The target is MADS-box protein 13 from Cupressaceae.

Target sequence: MVRGKVHLKKIQNPINRRVTLSKRKAGLLKKATELSVLCEAEIGLIIFSPGGKLYEFARPSMNRIIGSYQKHFASTRNNLELSDHIETLHLEVEKLRERMTHLEKMYKHMIGEDLELLNLQELQCLEKKINLGARKIWSRKEKMSLEHIRSLKMKANSIMVEKANLLKNIGRSHTGRHLNIDIMEGVNNNFEADAATEQDLPQTNLNITLS

Starting minibinder: MESEEEEEERRKKYRKLAKPIAKNPTVIPRKKHNKKSPKSVILMIYDDETDEVYVYKLEGGKAYRLEFD

Predicted structure:
């Protein structure tokens, strides 16, 4: 049971694994050398370490050893890998078809079709899903509306500031330029949120050009 | 000098060699191991993730996995 057999225990502590790896590396190299001599064989040894390091030993060379191995298993490995890929693709196609059928049924249920096929619990679950989706839609609409309102408030404030600046400049000149009093006073005290939207702000009457 | 990407690709390549051939019925126990055979190629792989040693022998156009208890 212990005659020349390699029995390796899994070690959880990385530091202990490193110390054990050093001993295993020496033991594996010794065993590989013994097998090479005993069997008059080409030998390759590959050791993966916990730190991600790769140790190699080969006689005559690792490329030759791996080449021999890959050449021998190329047909079987390629056919197995290809067969596994084909099987995986087949399973994916079946899964997608089932999902598509399920989505079609869910779509019909969501637009109110085929509801008689559902029991009460399924109807309650469907209602819950529709209500959740509706709440998300309302939330997004509210966010877009609030952003639009904020944008309009910023524009209105910018116009009010410009109006105030223009009125200051008119007052400074004191040239009797209080023409079109109705328009100047028409920017009355009540041009706030209710009337400030796309209504007829008399842009032409406030057209002071700076170039 | 080998870049980190080249070393990682080489590790992945070698790990494929370590993967057990679970569907391969040609895996033969060691009970008839012939100590002397011409043109043998032995590949030993220790995988720290599984803590296992894989030993493969190519002989006479056939592949064997040697098992150790």
């Amino acid at each position: 049971m212990v005659r020349g057999k390699v029995h390796l225990k899994k070690i959880q502590n990385p530091i202990n694994r490193r110390v054990t790896l050093s001993k295993r590396k020496a033991g594996l190299l010794k065993k590989a050398t013994e097998l090479s001599v005993l069997c008059e064989a080409e030998i390759g040894l590959i050791i993966f370490s916990p730190g991600g390091k790769l140790y190699e030993f080969a006689r005559p060379s690792m490329n030759r050893i791996i080449g021999s191995y890959q050449k021998h298993f190329a047909s079987t490995r390629n056919n197995l890998e290809l067969s596994d890929h084909i099987e995986t693709l087949h399973l994916e196609v079946e899964k997608l078809r089932e999902r598509m059928t399920h989505l079609e049924k869910m779509y019909k249920h969501m637009i109110g079709e085929d509801l008689e096929l559902l029991n009460l619990q399924e109807l309650q679950c469907l209602e819950k899903k529709i209500n959740l989706g509706a709440r998300k839609i309302w939330s997004r609409k509210e966010k877009m509306s609030l952003e639009h309102i904020r944008s309009l408030k910023m524009k209105a404030n910018s116009i009010m500031v410009e109006k105030a600046n223009l009125l200051k400049n008119i007052g400074r000149s004191h040239t009797g330029r209080h023409l079109n009093i109705d328009i100047m006073e028409g920017v009355n005290n009540n041009f706030e949120a209710d009337a400030a939207t796309e209504q007829d702000l008399p842009q032409t009457n406030l057209n002071i050009t700076l170039s | 000098m080998e870049s980190e990407e080249e070393e990682e690709e080489r590790r992945k390549k070698y790990r494929k060699l370590a993967k057990p051939i679970a569907k391969n019925p040609t895996v033969i126990p060691r009970k008839k191991h012939n100590k002397k055979s011409p043109k043998s190629v032995i590949l030993m792989i220790y995988d720290d993730e599984t803590d296992e040693v894989y030993v493969y022998k190519l002989e006479g156009g056939k592949a064997y996995r040697l098992e150790f208890d």

All structures and changes in binding described here come from computation, not from experiment.

Trial 1 introduces Y14K/A63P and ranks worse than the starting design, our first incumbent. No reliable pose emerges. The binder's Tyr14, in the helix, normally lies against target Ile46, Phe48, Leu54 and Ile66 and hydrogen-bonds to Glu56. Lysine is probably a poor substitute for a ring in such oily surroundings. Proline could also disturb the binder's fourth strand, where the Ala63 backbone bonds to target His72, so either mutation may be responsible.

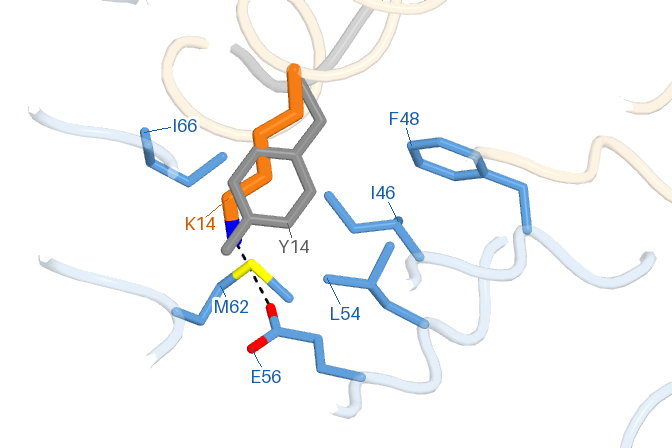
Y14K beside target Ile46, Phe48, Leu54, Glu56, Met62 and Ile66, with the old side chain gray, the new one orange and the target's residues blue. In every panel, a dashed line is a polar contact in that particular model; the discussion ignores those that don't recur across predictions.

Trial 2 tests R15G, and computed binding goes down. The binder's Arg15 rests against target Phe48, which glycine hardly reaches. One helical turn away, binder Arg11 also lets go of target Gly52. Arginine's long side chain seems useful for covering the ring, and glycine may loosen the helix as well.

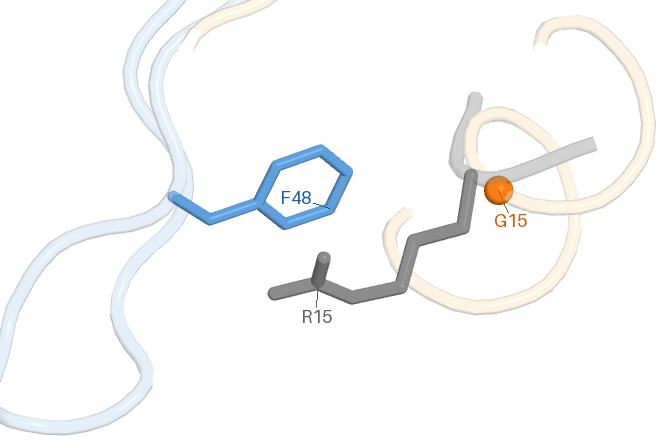
R15G next to target Phe48.

In trial 3, K35E/L58K scores level with the incumbent. Binder position 35 is in a loop and has no lasting target contact with either charge. On the third strand, Leu58 touches target Ser68, Tyr69 and His72. Lysine keeps contact with both rings and hydrogen-bonds to Ser68, while the pose shifts. This site appears to accept a charged tip on a long hydrocarbon stem.

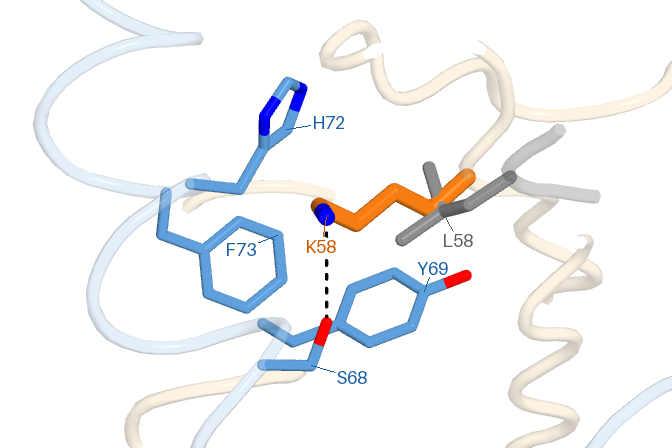
L58K with target Ser68, Tyr69, His72 and Phe73.

R15N/D47N, in trial 4, brings a predicted loss. The binder's Asn15 no longer holds target Phe48, while position 47 only grazes that ring before and after. Binder Tyr14 and Leu17 also lose target Ile66, suggesting a less well seated helix. The mutations are not separated here, but both shorter replacements for Arg15 have now accompanied a decline.

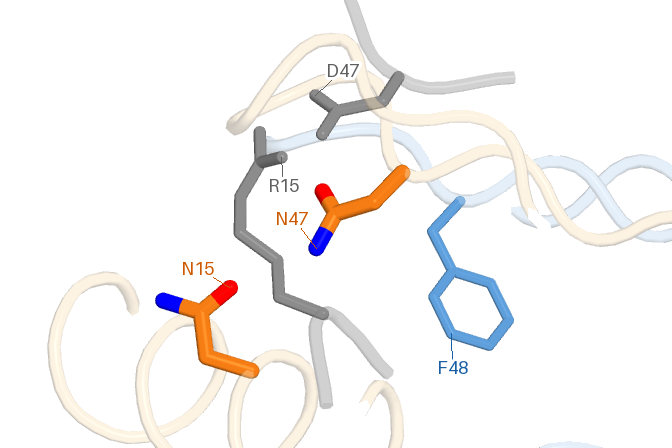
R15N/D47N near target Phe48, with the old binder laid onto the new pose.

Trial 5 makes L58F and leaves computed binding about where it was. The binder's new ring keeps target Tyr69 and His72 and trades Ser68 for Phe73. There is room for an aromatic side chain, but the exchange offers no evident advantage, so Leu58 stays.

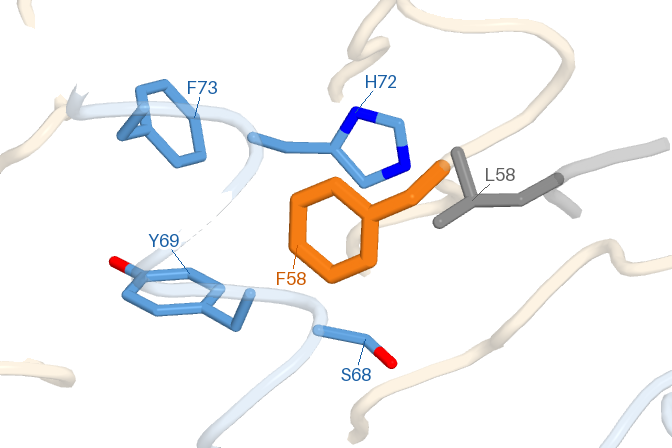
L58F among target Ser68, Tyr69, His72 and Phe73.

Trial 6 combines K35L/I42A/L43D and scores far below the incumbent, with no dependable pose. Binder position 35 had no stable contact, but the other two belong to the second strand, which pairs with a target strand to form a shared sheet. The binder's Ile42 touches target Leu35, Cys39, Ala41 and Ile43, and its Leu43 meets target Gly44, Ile46 and Tyr69. Shrinking one and charging the other probably undermines the hydrophobic packing on both faces of that sheet.

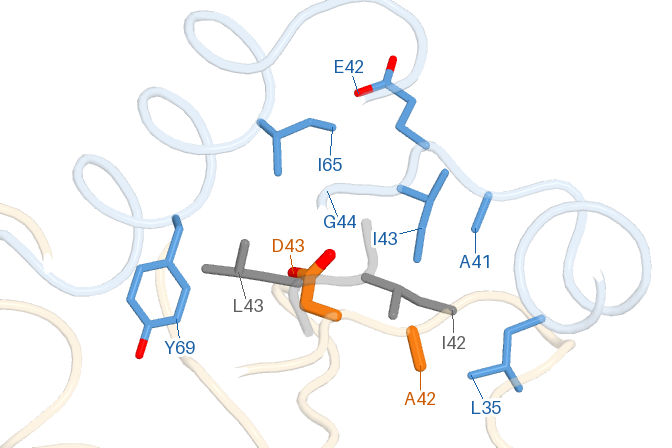
I42A/L43D, laid onto the earlier design's pose, with target Leu35, Ala41, Glu42, Ile43, Gly44, Ile65 and Tyr69.

With V53L/A63L, trial 7 ranks better and becomes the incumbent. Binder position 53, on the third strand, touches target Leu28 as either valine or leucine. The clearer change is at binder position 63: alanine offered a backbone hydrogen bond to target His72, whereas leucine nestles against Tyr69, His72 and Phe73. Binder Leu17 and Val41 also gain contacts with this target helix. Better coverage of its aromatic face is a plausible explanation, though neither mutation is tested alone.

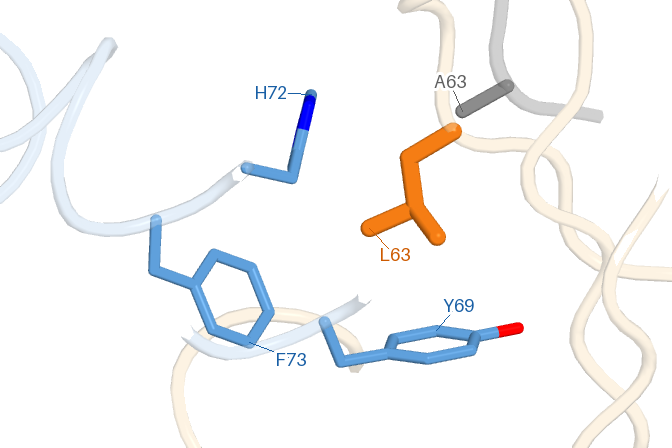
A63L against target Tyr69, His72 and Phe73.

Trial 8 tries I42K/L58Y, and the predicted loss is large. The binder's Lys42 preserves the backbone bonds to target Glu42 and Gly44 and still touches Ile43, but gives up Leu35, Cys39 and Ala41. Binder Tyr58 retains target Tyr69 and His72, much as the tolerated phenylalanine did. That makes a charge at the nonpolar position 42 site the likelier cause, and suggests that backbone pairing alone is not enough.

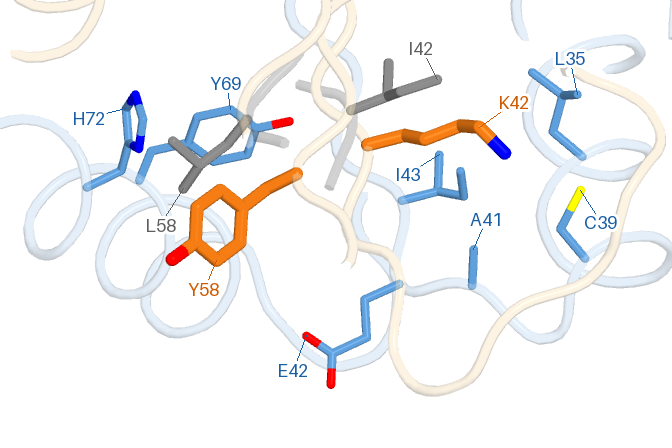
I42K/L58Y with target Leu35, Cys39, Ala41, Glu42, Ile43, Tyr69 and His72.

Trial 9, I45V, ranks about the same and is not kept. On the binder's pairing strand, valine loses isoleucine's contact with target Ile46 but still reaches Phe48. Both residues are hydrophobic and branched in a way that suits strands, and the missing methyl group seems to matter little.

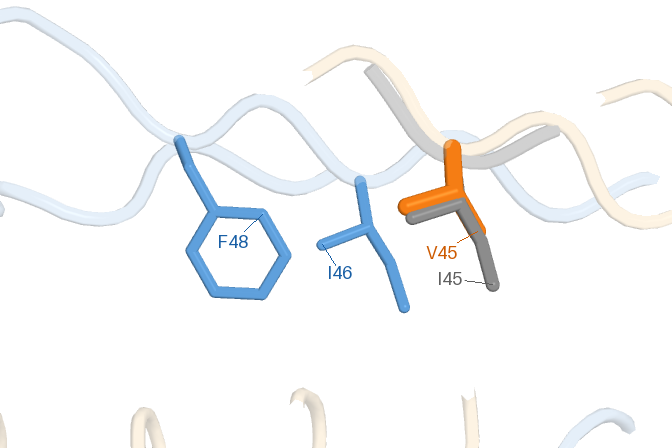
I45V beside target Ile46 and Phe48.

In trial 10, Y14L/Y46H/D48N scores below the incumbent. The binder's Leu14 keeps target Ile46, Leu54 and Ile66 but loses Phe48, Met62 and Glu56, hydrogen bond included. Binder His46 maintains strand pairing while dropping target Ile47 and a hydrogen bond to Arg24. In the following loop, Asn48 trades target Ser49 for Leu21. The blame cannot be assigned to one mutation, but leucine clearly covers less of the target than Tyr14 does.

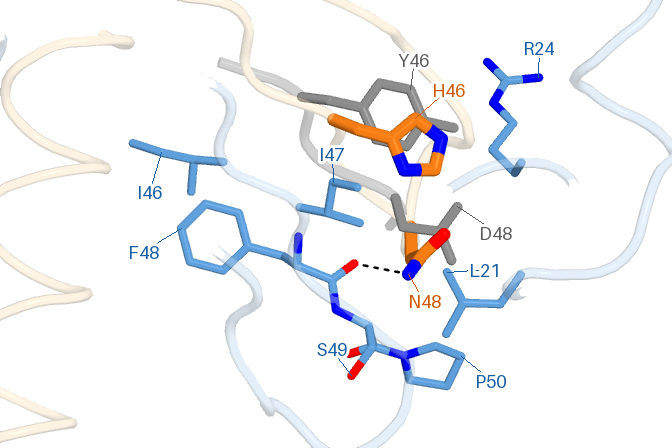
Y46H/D48N with target Leu21, Arg24, Ile46, Ile47, Phe48, Ser49 and Pro50.

Computed binding falls sharply with R10W/M44I/L58Q in trial 11, and the complex cannot be placed with confidence. Tryptophan removes the salt bridge from the binder's helical Arg10 to target Glu56. Binder Met44, in the middle of the pairing strand, had touched target Ala32, Ile43 and Leu45, a space that may suit flexible methionine better than branched isoleucine. Since binder position 58 has already accepted a polar residue, the other two mutations are the stronger suspects.

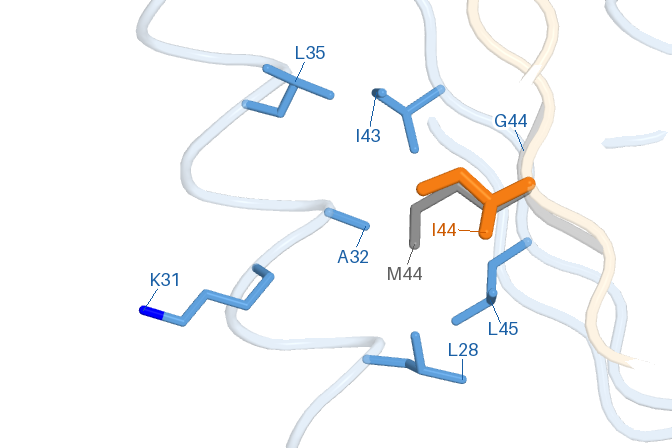
M44I with target Leu28, Lys31, Ala32, Leu35, Ile43, Gly44 and Leu45.

Trial 12, E7K/L43A/L63K, ranks far worse and yields no trustworthy pose. The binder's Glu7 only brushes target Gly52, Lys53 and Leu54, though reversing its charge near a lysine could be unfavorable. Both binder leucines, however, lie against target Tyr69, and Leu43 also covers target Ile46. Trimming one and charging the other probably strips hydrophobic cover from this region.

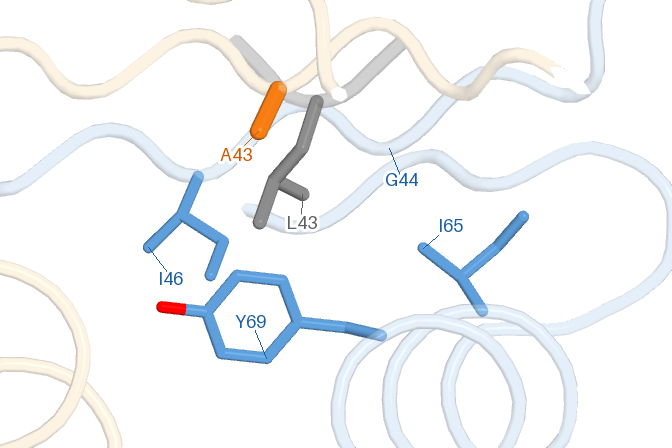
L43A near target Gly44, Ile46, Ile65 and Tyr69.

Trial 13 applies S40L/L63V/D69W, for a steep predicted loss and an unresolved pose. The binder's Ser40 sits at the entrance to the pairing strand, bonded through its backbone to target Glu42, and leucine may crowd that junction. Valine at binder position 63 has less reach toward the target's rings, while the terminal Asp69 had no regular contact. Without a reliable structure, the cause remains open.

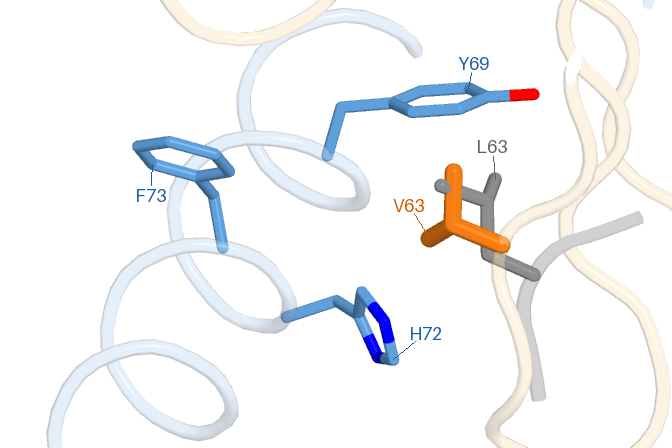
L63V facing target Tyr69, His72 and Phe73.

K36I, in trial 14, scores above the incumbent and is carried forward. The binder's loop residue Lys36 only skimmed target Glu40, whereas isoleucine settles against target Cys39. Binder Ile42 loses target Cys39 and Ala41 in the process, and binder Asp48 regains target Phe48. Because this is a single mutation, the predicted gain belongs to it, probably because a nonpolar side chain suits the surface around the cysteine.

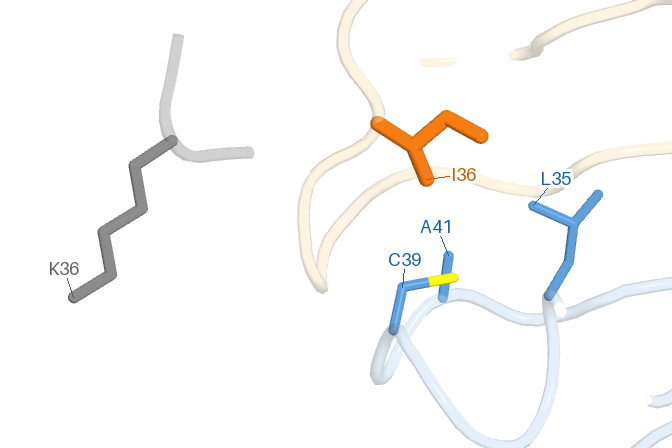
K36I with target Leu35, Cys39 and Ala41, the old binder laid onto the new pose.

Trial 15 makes V41Q, with no real change in computed binding. At the start of the binder's pairing strand, Val41 touches target Glu42, Ile65, Ser68 and Tyr69. Glutamine gives up packing against the last three but forms hydrogen bonds to Glu42 and Ser68. Polar and nonpolar contacts seem to roughly balance here, and valine is retained.

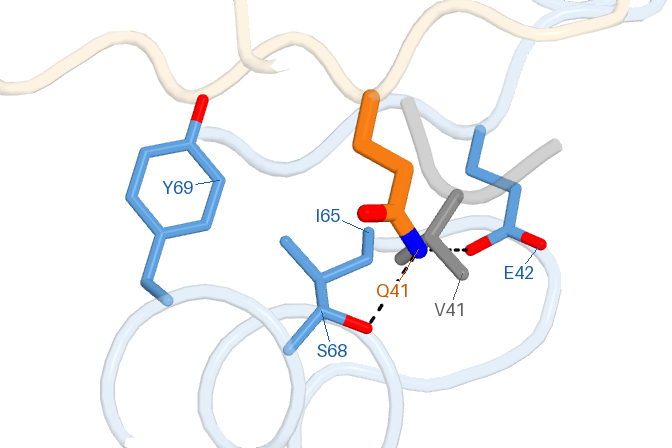
V41Q among target Glu42, Ile65, Ser68 and Tyr69.

In trial 16, L17I/P38Y/Y46Q ranks alongside the incumbent without replacing it. Binder position 17 still touches target Ile66. Tyr38, in the binder's loop, keeps target Glu40 and adds Arg99 and a backbone bond to Cys39. Binder Gln46 preserves strand pairing and contact with target Leu28 and Ile47, but loses Leu8, Leu21 and Arg24. Either the ring at position 46 is dispensable or the new loop contacts make up for it.

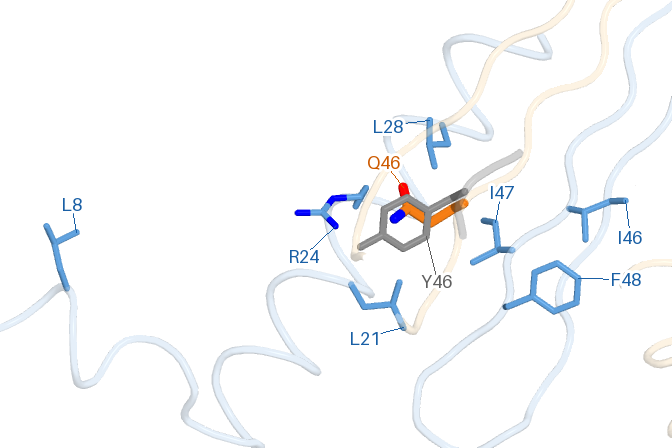
Y46Q with target Leu8, Leu21, Arg24, Leu28, Ile46, Ile47 and Phe48.

Trial 17 brings P20E/I21A/H33M, and computed binding goes up, making this the new incumbent. In the binder's helix, Glu20 keeps proline's contact with target Phe73 and adds a salt bridge to target Arg77. Binder Ala21 largely withdraws from target Tyr69 and Phe73, and binder Leu63 loses Phe73 too. Loop position 33 stays out of sustained contact. The salt bridge, perhaps helped by removing a proline from the helix, is a likely contributor, but the three mutations share the credit.

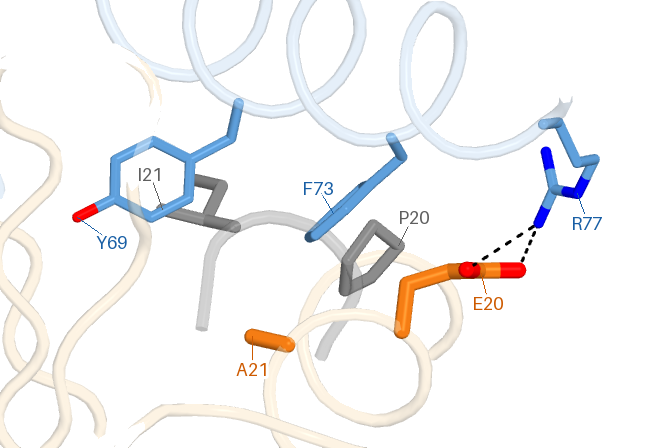
P20E/I21A beside target Tyr69, Phe73 and Arg77.

Trial 18 tests D48A, which scores much like the incumbent and is not adopted. Alanine in this binder loop keeps the backbone bond to target Phe48 and the contacts with Ser49 and Pro50, although it no longer packs against Phe48. The backbone appears to matter more here than the acidic side chain.

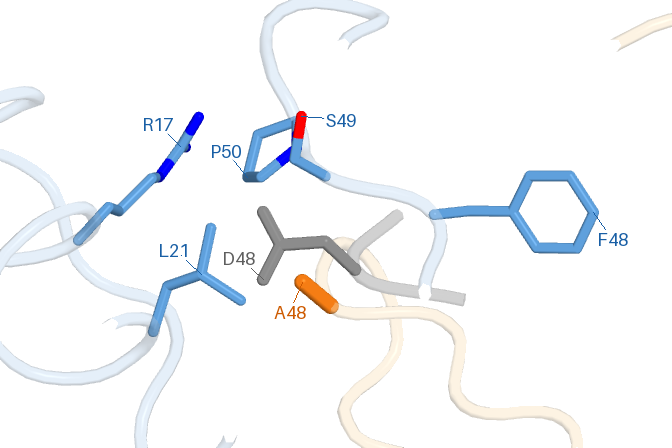
D48A with target Arg17, Leu21, Phe48, Ser49 and Pro50.

The best design overall comes from trial 17. It carries P20E/I21A/H33M/K36I/V53L/A63L, ranks far better than the start and has a confidently predicted interface.

Final minibinder: MESEEEEEERRKKYRKLAKEAAKNPTVIPRKKMNKISPKSVILMIYDDETDELYVYKLEGGKLYRLEFD

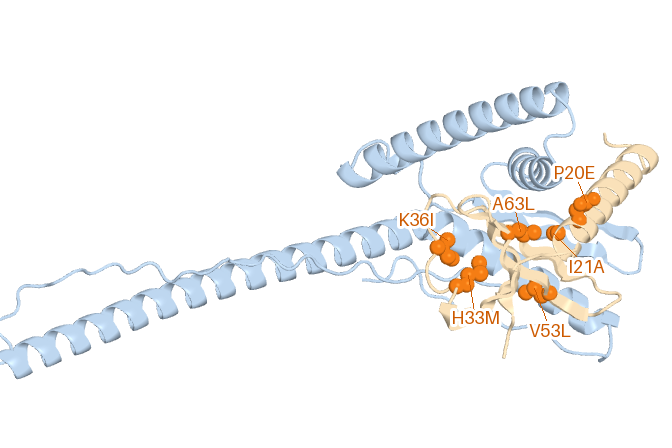
The whole final complex, with the target pale blue, the binder pale orange and side chains that differ from the start as orange spheres.

For this target, the predictions favor a binder that extends its sheet and covers the nonpolar surfaces on either side. Binder residues 40 to 48 supply the backbone pairing with target Glu42 through Phe48. Within that stretch, the favored side chains are hydrophobic Ile42, Leu43 and Met44, while positions 41, 45 and 48 tolerate at least some substitution. A nonpolar residue at binder position 36, facing target Cys39, is the one predicted gain traced to a single mutation.

The binder's helix does best with Tyr14, which combines broad packing with a hydrogen bond to target Glu56, and with a long Arg15 over target Phe48. The best model also has salt bridges from binder Arg10, Glu20 and Asp51 to target Glu56, Arg77 and Arg24, respectively. Leucines at binder positions 53 and 63 are favored as a pair, meeting target Leu28 and the Tyr69 and His72 rings, while position 58 accepts leucine, phenylalanine or lysine.

The predictions argue against short side chains at binder position 15. They also discourage small or charged residues at 42 and 43 and replacements for Tyr14 or Leu63, although that evidence comes from combined mutations.